# Mutating a minibinder against a bacterial thioredoxin

The target is the thiol reductase thioredoxin from Gammaproteobacteria.

Target sequence: MTTGYPDFNPDYRDDAPTIVDVEAWAGYAILEFGASWCGHCLSAEPVIKNVLVDHPQLPHIRIADGRGKKLGRLFRVKLWPTLILLKDGQEIMRLVRPTRIAEVSDLLAVI

Starting binder sequence: QEEEPSSEDAHAEDHAEAHYREFERRLRENGEDPTEEALERAKEEIRRSAPPAVYEKFVEYAERALARLRQ

Predicted starting complex, target first:
Amino acid sequence: MTTGYPDFNPDYRDDAPTIVDVEAWAGYAILEFGASWCGHCLSAEPVIKNVLVDHPQLPHIRIADGRGKKLGRLFRVKLWPTLILLKDGQEIMRLVRPTRIAEVSDLLAVI
Amino acid sequence: QEEEPSSEDAHAEDHAEAHYREFERRLRENGEDPTEEALERAKEEIRRSAPPAVYEKFVEYAERALARLRQ
């Protein structure tokens, strides 16, 4: 869906996994909290994708956040985008509003 | 007890400015400047998806851009 101007609608899902689902995950995963209309999320998108192309087997779940959104509240997300690195369902690191590829690379360096 | 803006209100201008700047940046990467048609389309997309406060702030940035184009 290209309209001749920038895409303002990133793929953030409203149907977030439950905290029980998340805690049951094995291995590494990235949760990304944000909103389709958030400019900081739009700016971070190419930076994040640039790094994640080298980790095709790393699950990356983009989750809509906001008032009343349970999972973002449980992870205490305050700014968008927030990336949370999970290991076996547990947060081990987070990155807020990345602007540089190196920041995202550093988040994943422990994998 | 202090009355503070909700986090959504406190962030509305921040989100809208970032959105407007990214819109401009993407156009410029393609060798383009904003046109009235592009700005109106962007306003409509944000109107449909964003909270009203964010939309209103985005419109402020878009109208400043239109004013500069008309000089």

Nothing here was measured experimentally: all structures and binding effects are computational predictions.

## Design 1: L27Q

L27Q is predicted to be harmless, with binding about level with the starting design. Binder L27, in helix 1, rests against target P6, and the polar glutamine makes no lasting contact in its place. That small hydrophobic contact therefore seems to contribute little. The starting design stays the best so far.

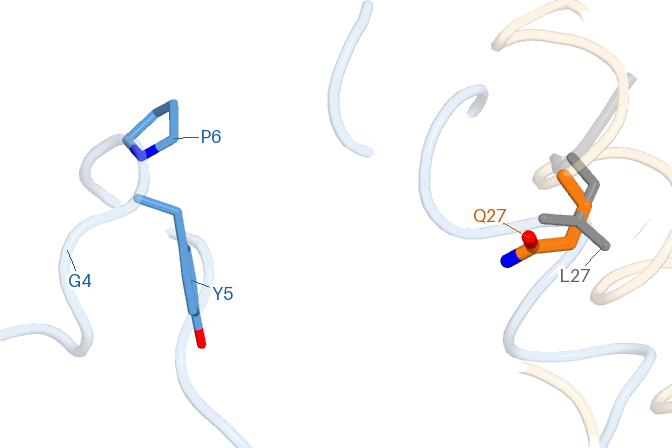
L27Q beside target G4, Y5 and P6, with the old side chain in gray, the new one in orange and target residues in blue. These views use one predicted model apiece and draw its polar contacts as dashes; a bond that most other predictions lack is treated as absent in the text.

## Design 2: L27F/R41E/A42Q

With L27F/R41E/A42Q, predicted affinity is essentially unchanged. Phenylalanine at binder position 27 also gives up target P6. In helix 2, binder R41 grazes target Y5 and A42 sits against it, but neither replacement keeps a steady contact. Shedding all of these at no apparent cost suggests that the target's Y5/P6 patch is peripheral. The mutations are not kept.

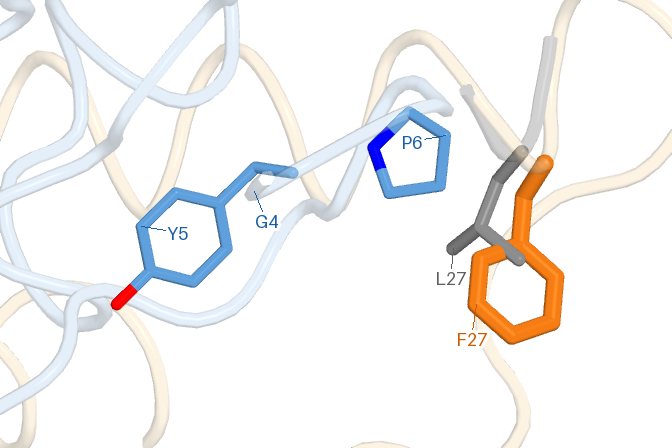
L27F shown with target G4, Y5 and P6.

## Design 3: A18G/H19N

The A18G/H19N design is predicted to bind far more tightly. Both positions are in binder helix 1, facing the target's W37–H40 stretch, where a loop runs into a helix. Binder H19 lies against target W37, G39 and L42 and hydrogen bonds to the W37 backbone. The smaller asparagine keeps that bond and adds one to the G39 backbone.

Next door, binder A18 presses on target G39 and H40, whereas glycine only brushes them. Binder D14 gains a backbone hydrogen bond with target H40, while binder H15, E22 and R26 lose some contact. Smaller side chains plausibly let the helix settle closer to the target backbone, though the two mutations cannot be credited separately. This becomes the best design so far.

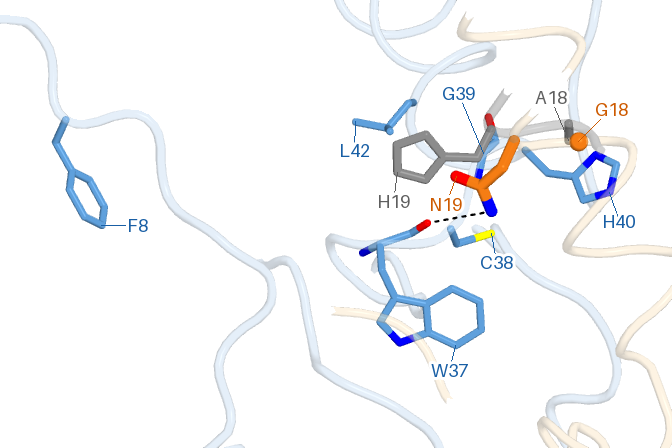
H19N and A18G with target F8, W37, C38, G39, H40 and L42.

## Design 4: S7V/D9E/K43L

Adding S7V/D9E/K43L is predicted to boost binding. Binder S7, at the start of helix 1, has no stable partner, but valine reaches target R73 and W80, offering a nonpolar surface that suits the indole ring. D9E preserves a salt bridge to target R67, and binder position 43 in helix 2 makes no lasting contact either way.

Nearby, binder E8 picks up target G66 and a hydrogen bond to the R67 backbone, and binder H11 meets target L79. Valine is a tempting explanation, but it is not isolated here. All three mutations are carried forward.

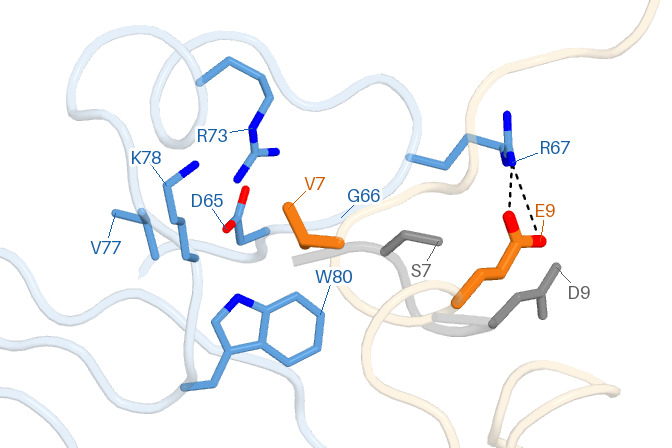
S7V and D9E with target D65, G66, R67, R73, V77, K78 and W80.

## Design 5: H15I/A50I

Predicted affinity is lower with H15I/A50I. Isoleucine at binder position 15 in helix 1 touches target W37 and W80, as histidine does, and loop position 50 stays against target W37. However, the binder shifts and its V7 loses target R73. The branched side chains may fit these tryptophans less well despite being more hydrophobic, and either could be responsible. Both are dropped.

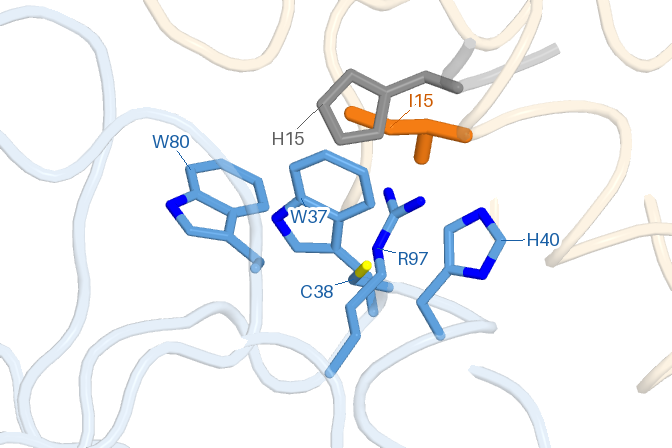
H15I with target W37, C38, H40, W80 and R97.

## Design 6: V7G/E8W/P51D

V7G/E8W/P51D is predicted to be very harmful. The binder cannot be placed reliably on the target, so only the old contacts offer clues. Glycine removes the binder side chain that meets target R73 and W80. Tryptophan adds bulk where binder E8 fits among target W37, G66 and W80 and bonds to the R67 backbone. Aspartate puts a charge where the binder's loop residue P51 leans on target W37. Any of these could hurt, and none is kept.

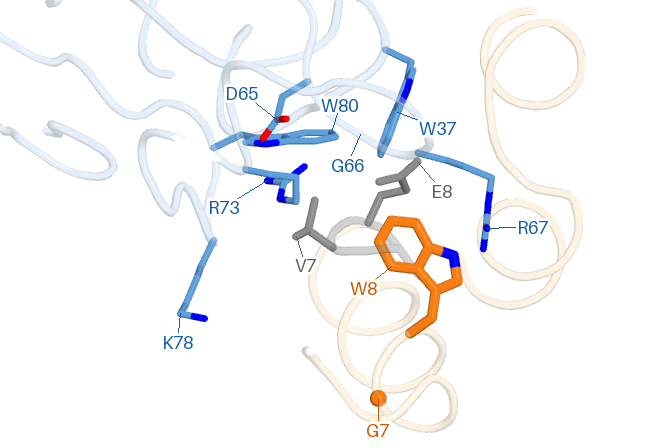
E8W and V7G laid onto the earlier design's pose, with target W37, D65, G66, R67, R73, K78 and W80.

## Design 7: E17R

E17R alone is predicted to diminish binding sharply. Neither side chain at this helix 1 position holds a contact with the target. Elsewhere, binder E4 gains a salt bridge to target R73 as binder V7 loses that residue, which hardly explains so large an effect. One possibility is that the charge reversal is unwelcome near a site bearing target R67, R73, K78 and R97. The binder keeps E17.

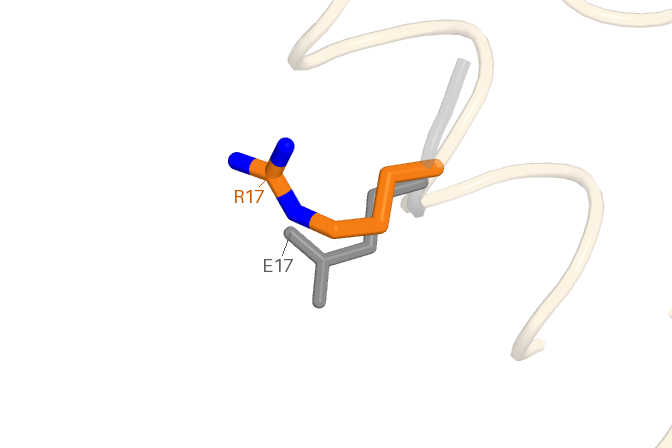
E17R on the binder, with no target residue near enough to draw.

## Design 8: V7E

With V7E, the design is predicted to bind more weakly. Glutamate loses valine's packing against target R73 and W80 and forms no steady salt bridge in exchange. Neighboring binder E8 also lets go of target G66, W80 and the R67 backbone. This suggests that a nonpolar residue at position 7 helps seat the whole start of helix 1, so valine stays.

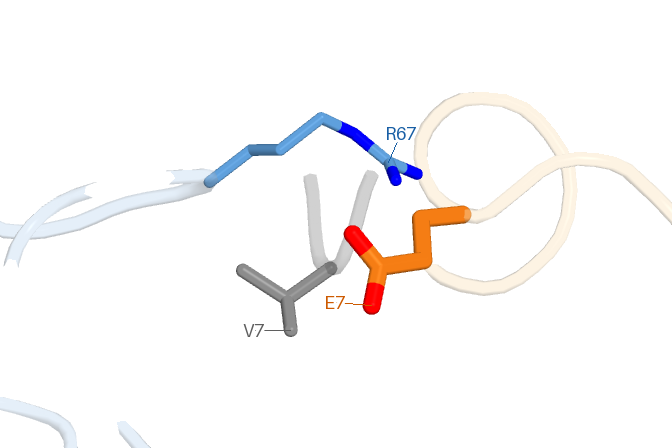
V7E with target R67, the old binder laid onto the new pose.

## Design 9: E3D/G18V

E3D/G18V gives a much lower predicted affinity. In the binder's N-terminal loop, the shorter aspartate loses the salt bridge from E3 to target R67. Valine at binder position 18 makes fuller contact with target G39 and H40 than glycine does, but the binder moves, its S6 leaving target R67 and its V7 leaving target R73 and W80. Valine may act as a wedge under the helix, although the lost salt bridge could matter too. Neither mutation is retained.

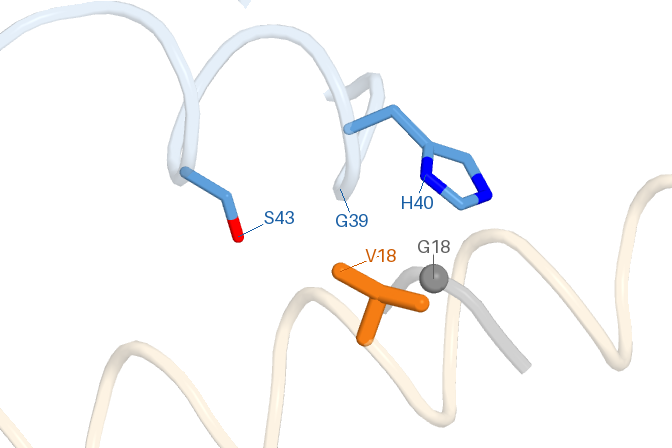
G18V with target G39, H40 and S43.

## Design 10: S6W/N19L

The S6W/N19L design is predicted to bind far more weakly. Leucine touches target G39 but lacks the amide with which binder N19 hydrogen bonds to the target's W37 and G39 backbone. In the N-terminal loop, tryptophan loses the contact between binder S6 and target R67. The pose changes, separating binder V7 from target R73 and W80, and binder H11 from target L79. Losing the backbone bonds is a plausible cause, but S6W may share the blame. The best design so far stands.

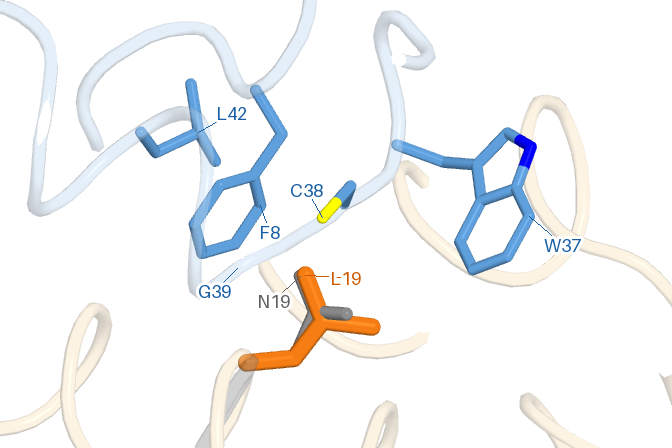
N19L with target F8, W37, C38, G39 and L42, the old binder laid onto the new pose.

## Design 11: E8F

E8F is predicted to be harmful. Phenylalanine at this helix 1 position still meets target W37 and W80, but it loses G66 and cannot hydrogen bond to the R67 backbone through its side chain. Binder V7 also slips off target R73. An aromatic ring beside the tryptophans apparently does not make up for glutamate's polar anchor, and E8 is kept.

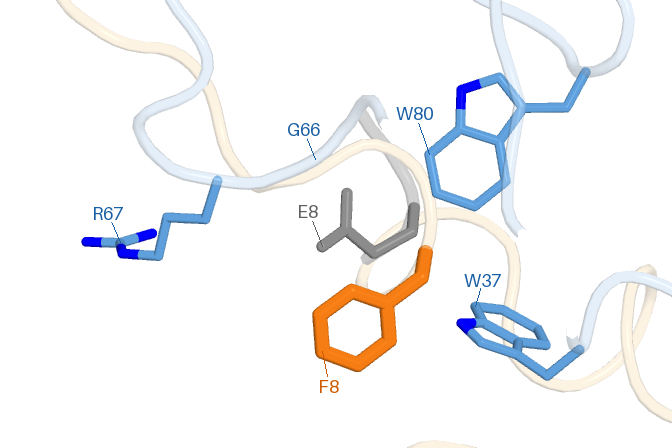
E8F with target W37, G66, R67 and W80.

## Design 12: E22Y

Predicted affinity is higher with E22Y. Binder E22, further along helix 1, touches target G39 and L42 and hydrogen bonds to the backbone and side chain of S43. Tyrosine keeps only the L42 contact, while binder R25 comes to rest on target S43.

The ring may cover the leucine better, and it avoids the cost of partly burying a carboxylate, which could outweigh the lost hydrogen bonds. This is now the best design so far.

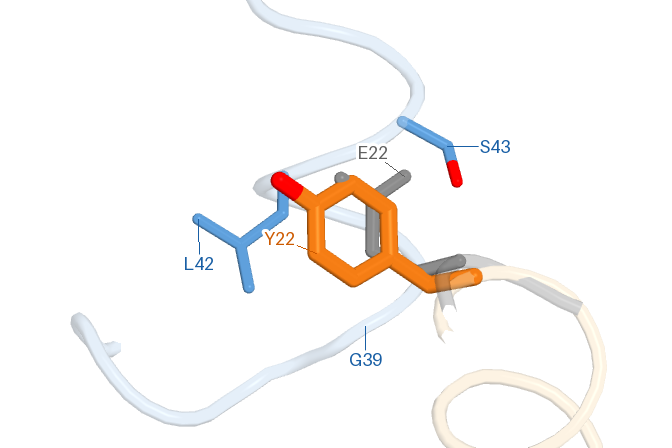
E22Y with target G39, L42 and S43.

## Design 13: H11Q/E17R/E45H

H11Q/E17R/E45H is predicted to diminish binding. In helix 1, binder H11 lies against target L79, whereas glutamine only skims target K78, and R17 finds no partner. In helix 2, H45 gains a contact with target Y5 that glutamate lacks.

The binder shifts, bringing its F23 and A42 onto target Y5 and its Y22 onto target S43. Meanwhile binder E3, V7 and E8 lose target R67, W80 and G66, respectively. This looks like trading useful contacts for peripheral ones, and the set is discarded.

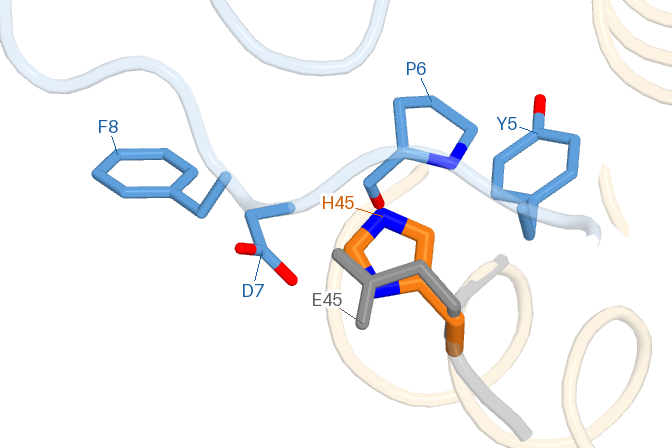
E45H with target Y5, P6, D7 and F8, the old binder laid onto the new pose.

## Design 14: E13D/E17R/E45H

The E13D/E17R/E45H design is predicted to bind more weakly than the best so far. Binder positions 13 and 17 in helix 1 have no lasting target contact before or after. Binder H45 again reaches target Y5, joined by binder Y22 and F23 as the pose moves. The extra packing brings no net benefit, and the contacts do not single out a culprit. None of these mutations is carried forward.

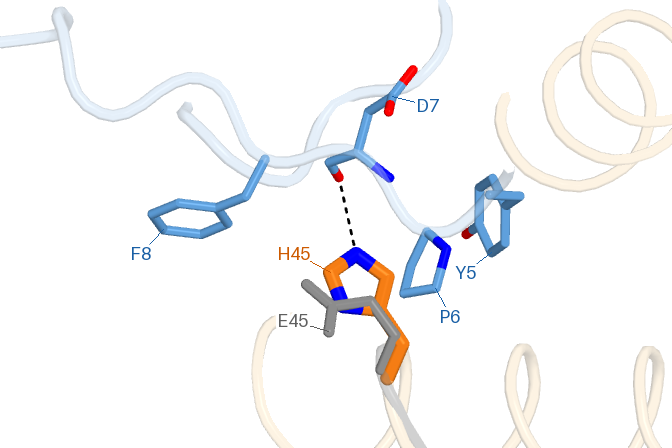
E45H near target Y5, P6, D7 and F8, with the old binder superimposed on the new pose.

## Design 15: E17R

Tried alone on the design carrying Y22, E17R lowers predicted affinity. Binder position 17 still has no steady partner, and a new hydrogen bond from binder H11 to the target's K78 backbone does not explain a loss. Since arginine fares poorly in both backgrounds, long-range electrostatics or an effect on the binder's own helix is a reasonable guess. E17 stays.

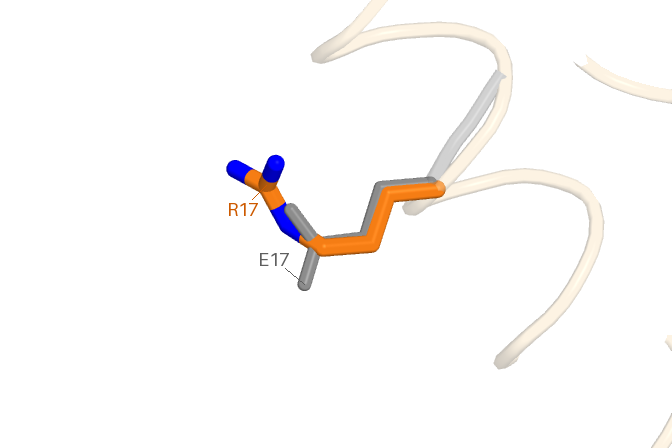
E17R, with no target residue within drawing distance.

## Design 16: H11Q/E45H

H11Q/E45H is predicted to be harmful. Binder Q11 swaps histidine's packing on target L79 for a hydrogen bond to the K78 backbone. Binder H45, Y22 and A42 gather on target Y5, and binder R25 loses its packing on target S43. The pair is thus unfavorable even without E17R, though its members are not tested separately. Both are dropped.

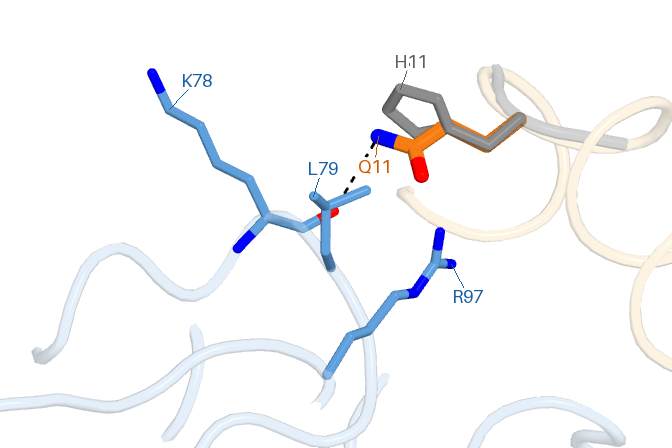
H11Q with target K78, L79 and R97, the old binder laid onto the new pose.

## The final design: S7V/D9E/A18G/H19N/E22Y/K43L

The best overall is design 12, which also carries the mutations of designs 3 and 4. It is predicted to bind far more tightly than the starting binder, and its interface is modelled with confidence.

Final binder sequence: QEEEPSVEEAHAEDHAEGNYRYFERRLRENGEDPTEEALERALEEIRRSAPPAVYEKFVEYAERALARLRQ

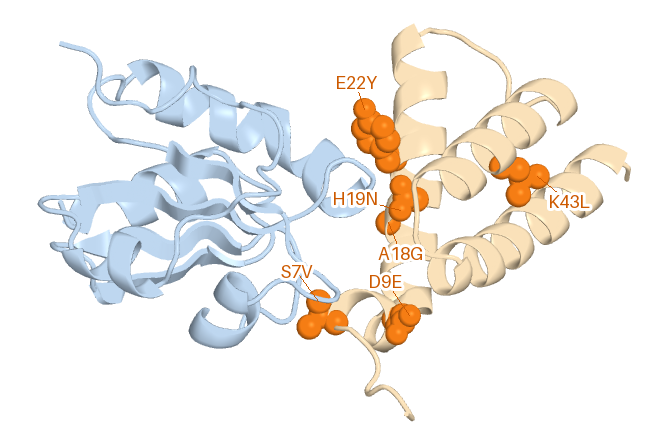
The whole final complex, with the target in pale blue, the binder in pale orange and side chains that differ from the start as orange spheres.

## What this target wants from a binder

The predictions favor a helix lying close against the target's W37–H40 stretch. That goes with glycine at binder position 18, a small hydrogen-bonding asparagine at 19, and D14 engaging target H40 and R97. Further along, tyrosine is preferred to glutamate at binder position 22 against target L42, with binder R25 bonding to target S43.

At the start of that helix, the predictions favor a compact nonpolar residue at binder position 7 against target W80, and glutamate at 8 to bond with the target's R67 backbone. Binder E3 and E9 form salt bridges with that arginine, and binder H11 covers target L79. Binder H15 spans target W37 and W80, while binder A50, P51 and V54 also surround W37.

The predictions argue against glutamate at binder position 7, phenylalanine at 8 and arginine at 17, even though 17 makes no steady contact. With less certainty, because the mutations come in combinations, they also disfavor bulk at 18, a nonpolar residue at 19, isoleucines at 15 and 50, and H11Q together with E45H. Contacts with target Y5 and P6 appear dispensable, and no design that adds packing there raises predicted affinity.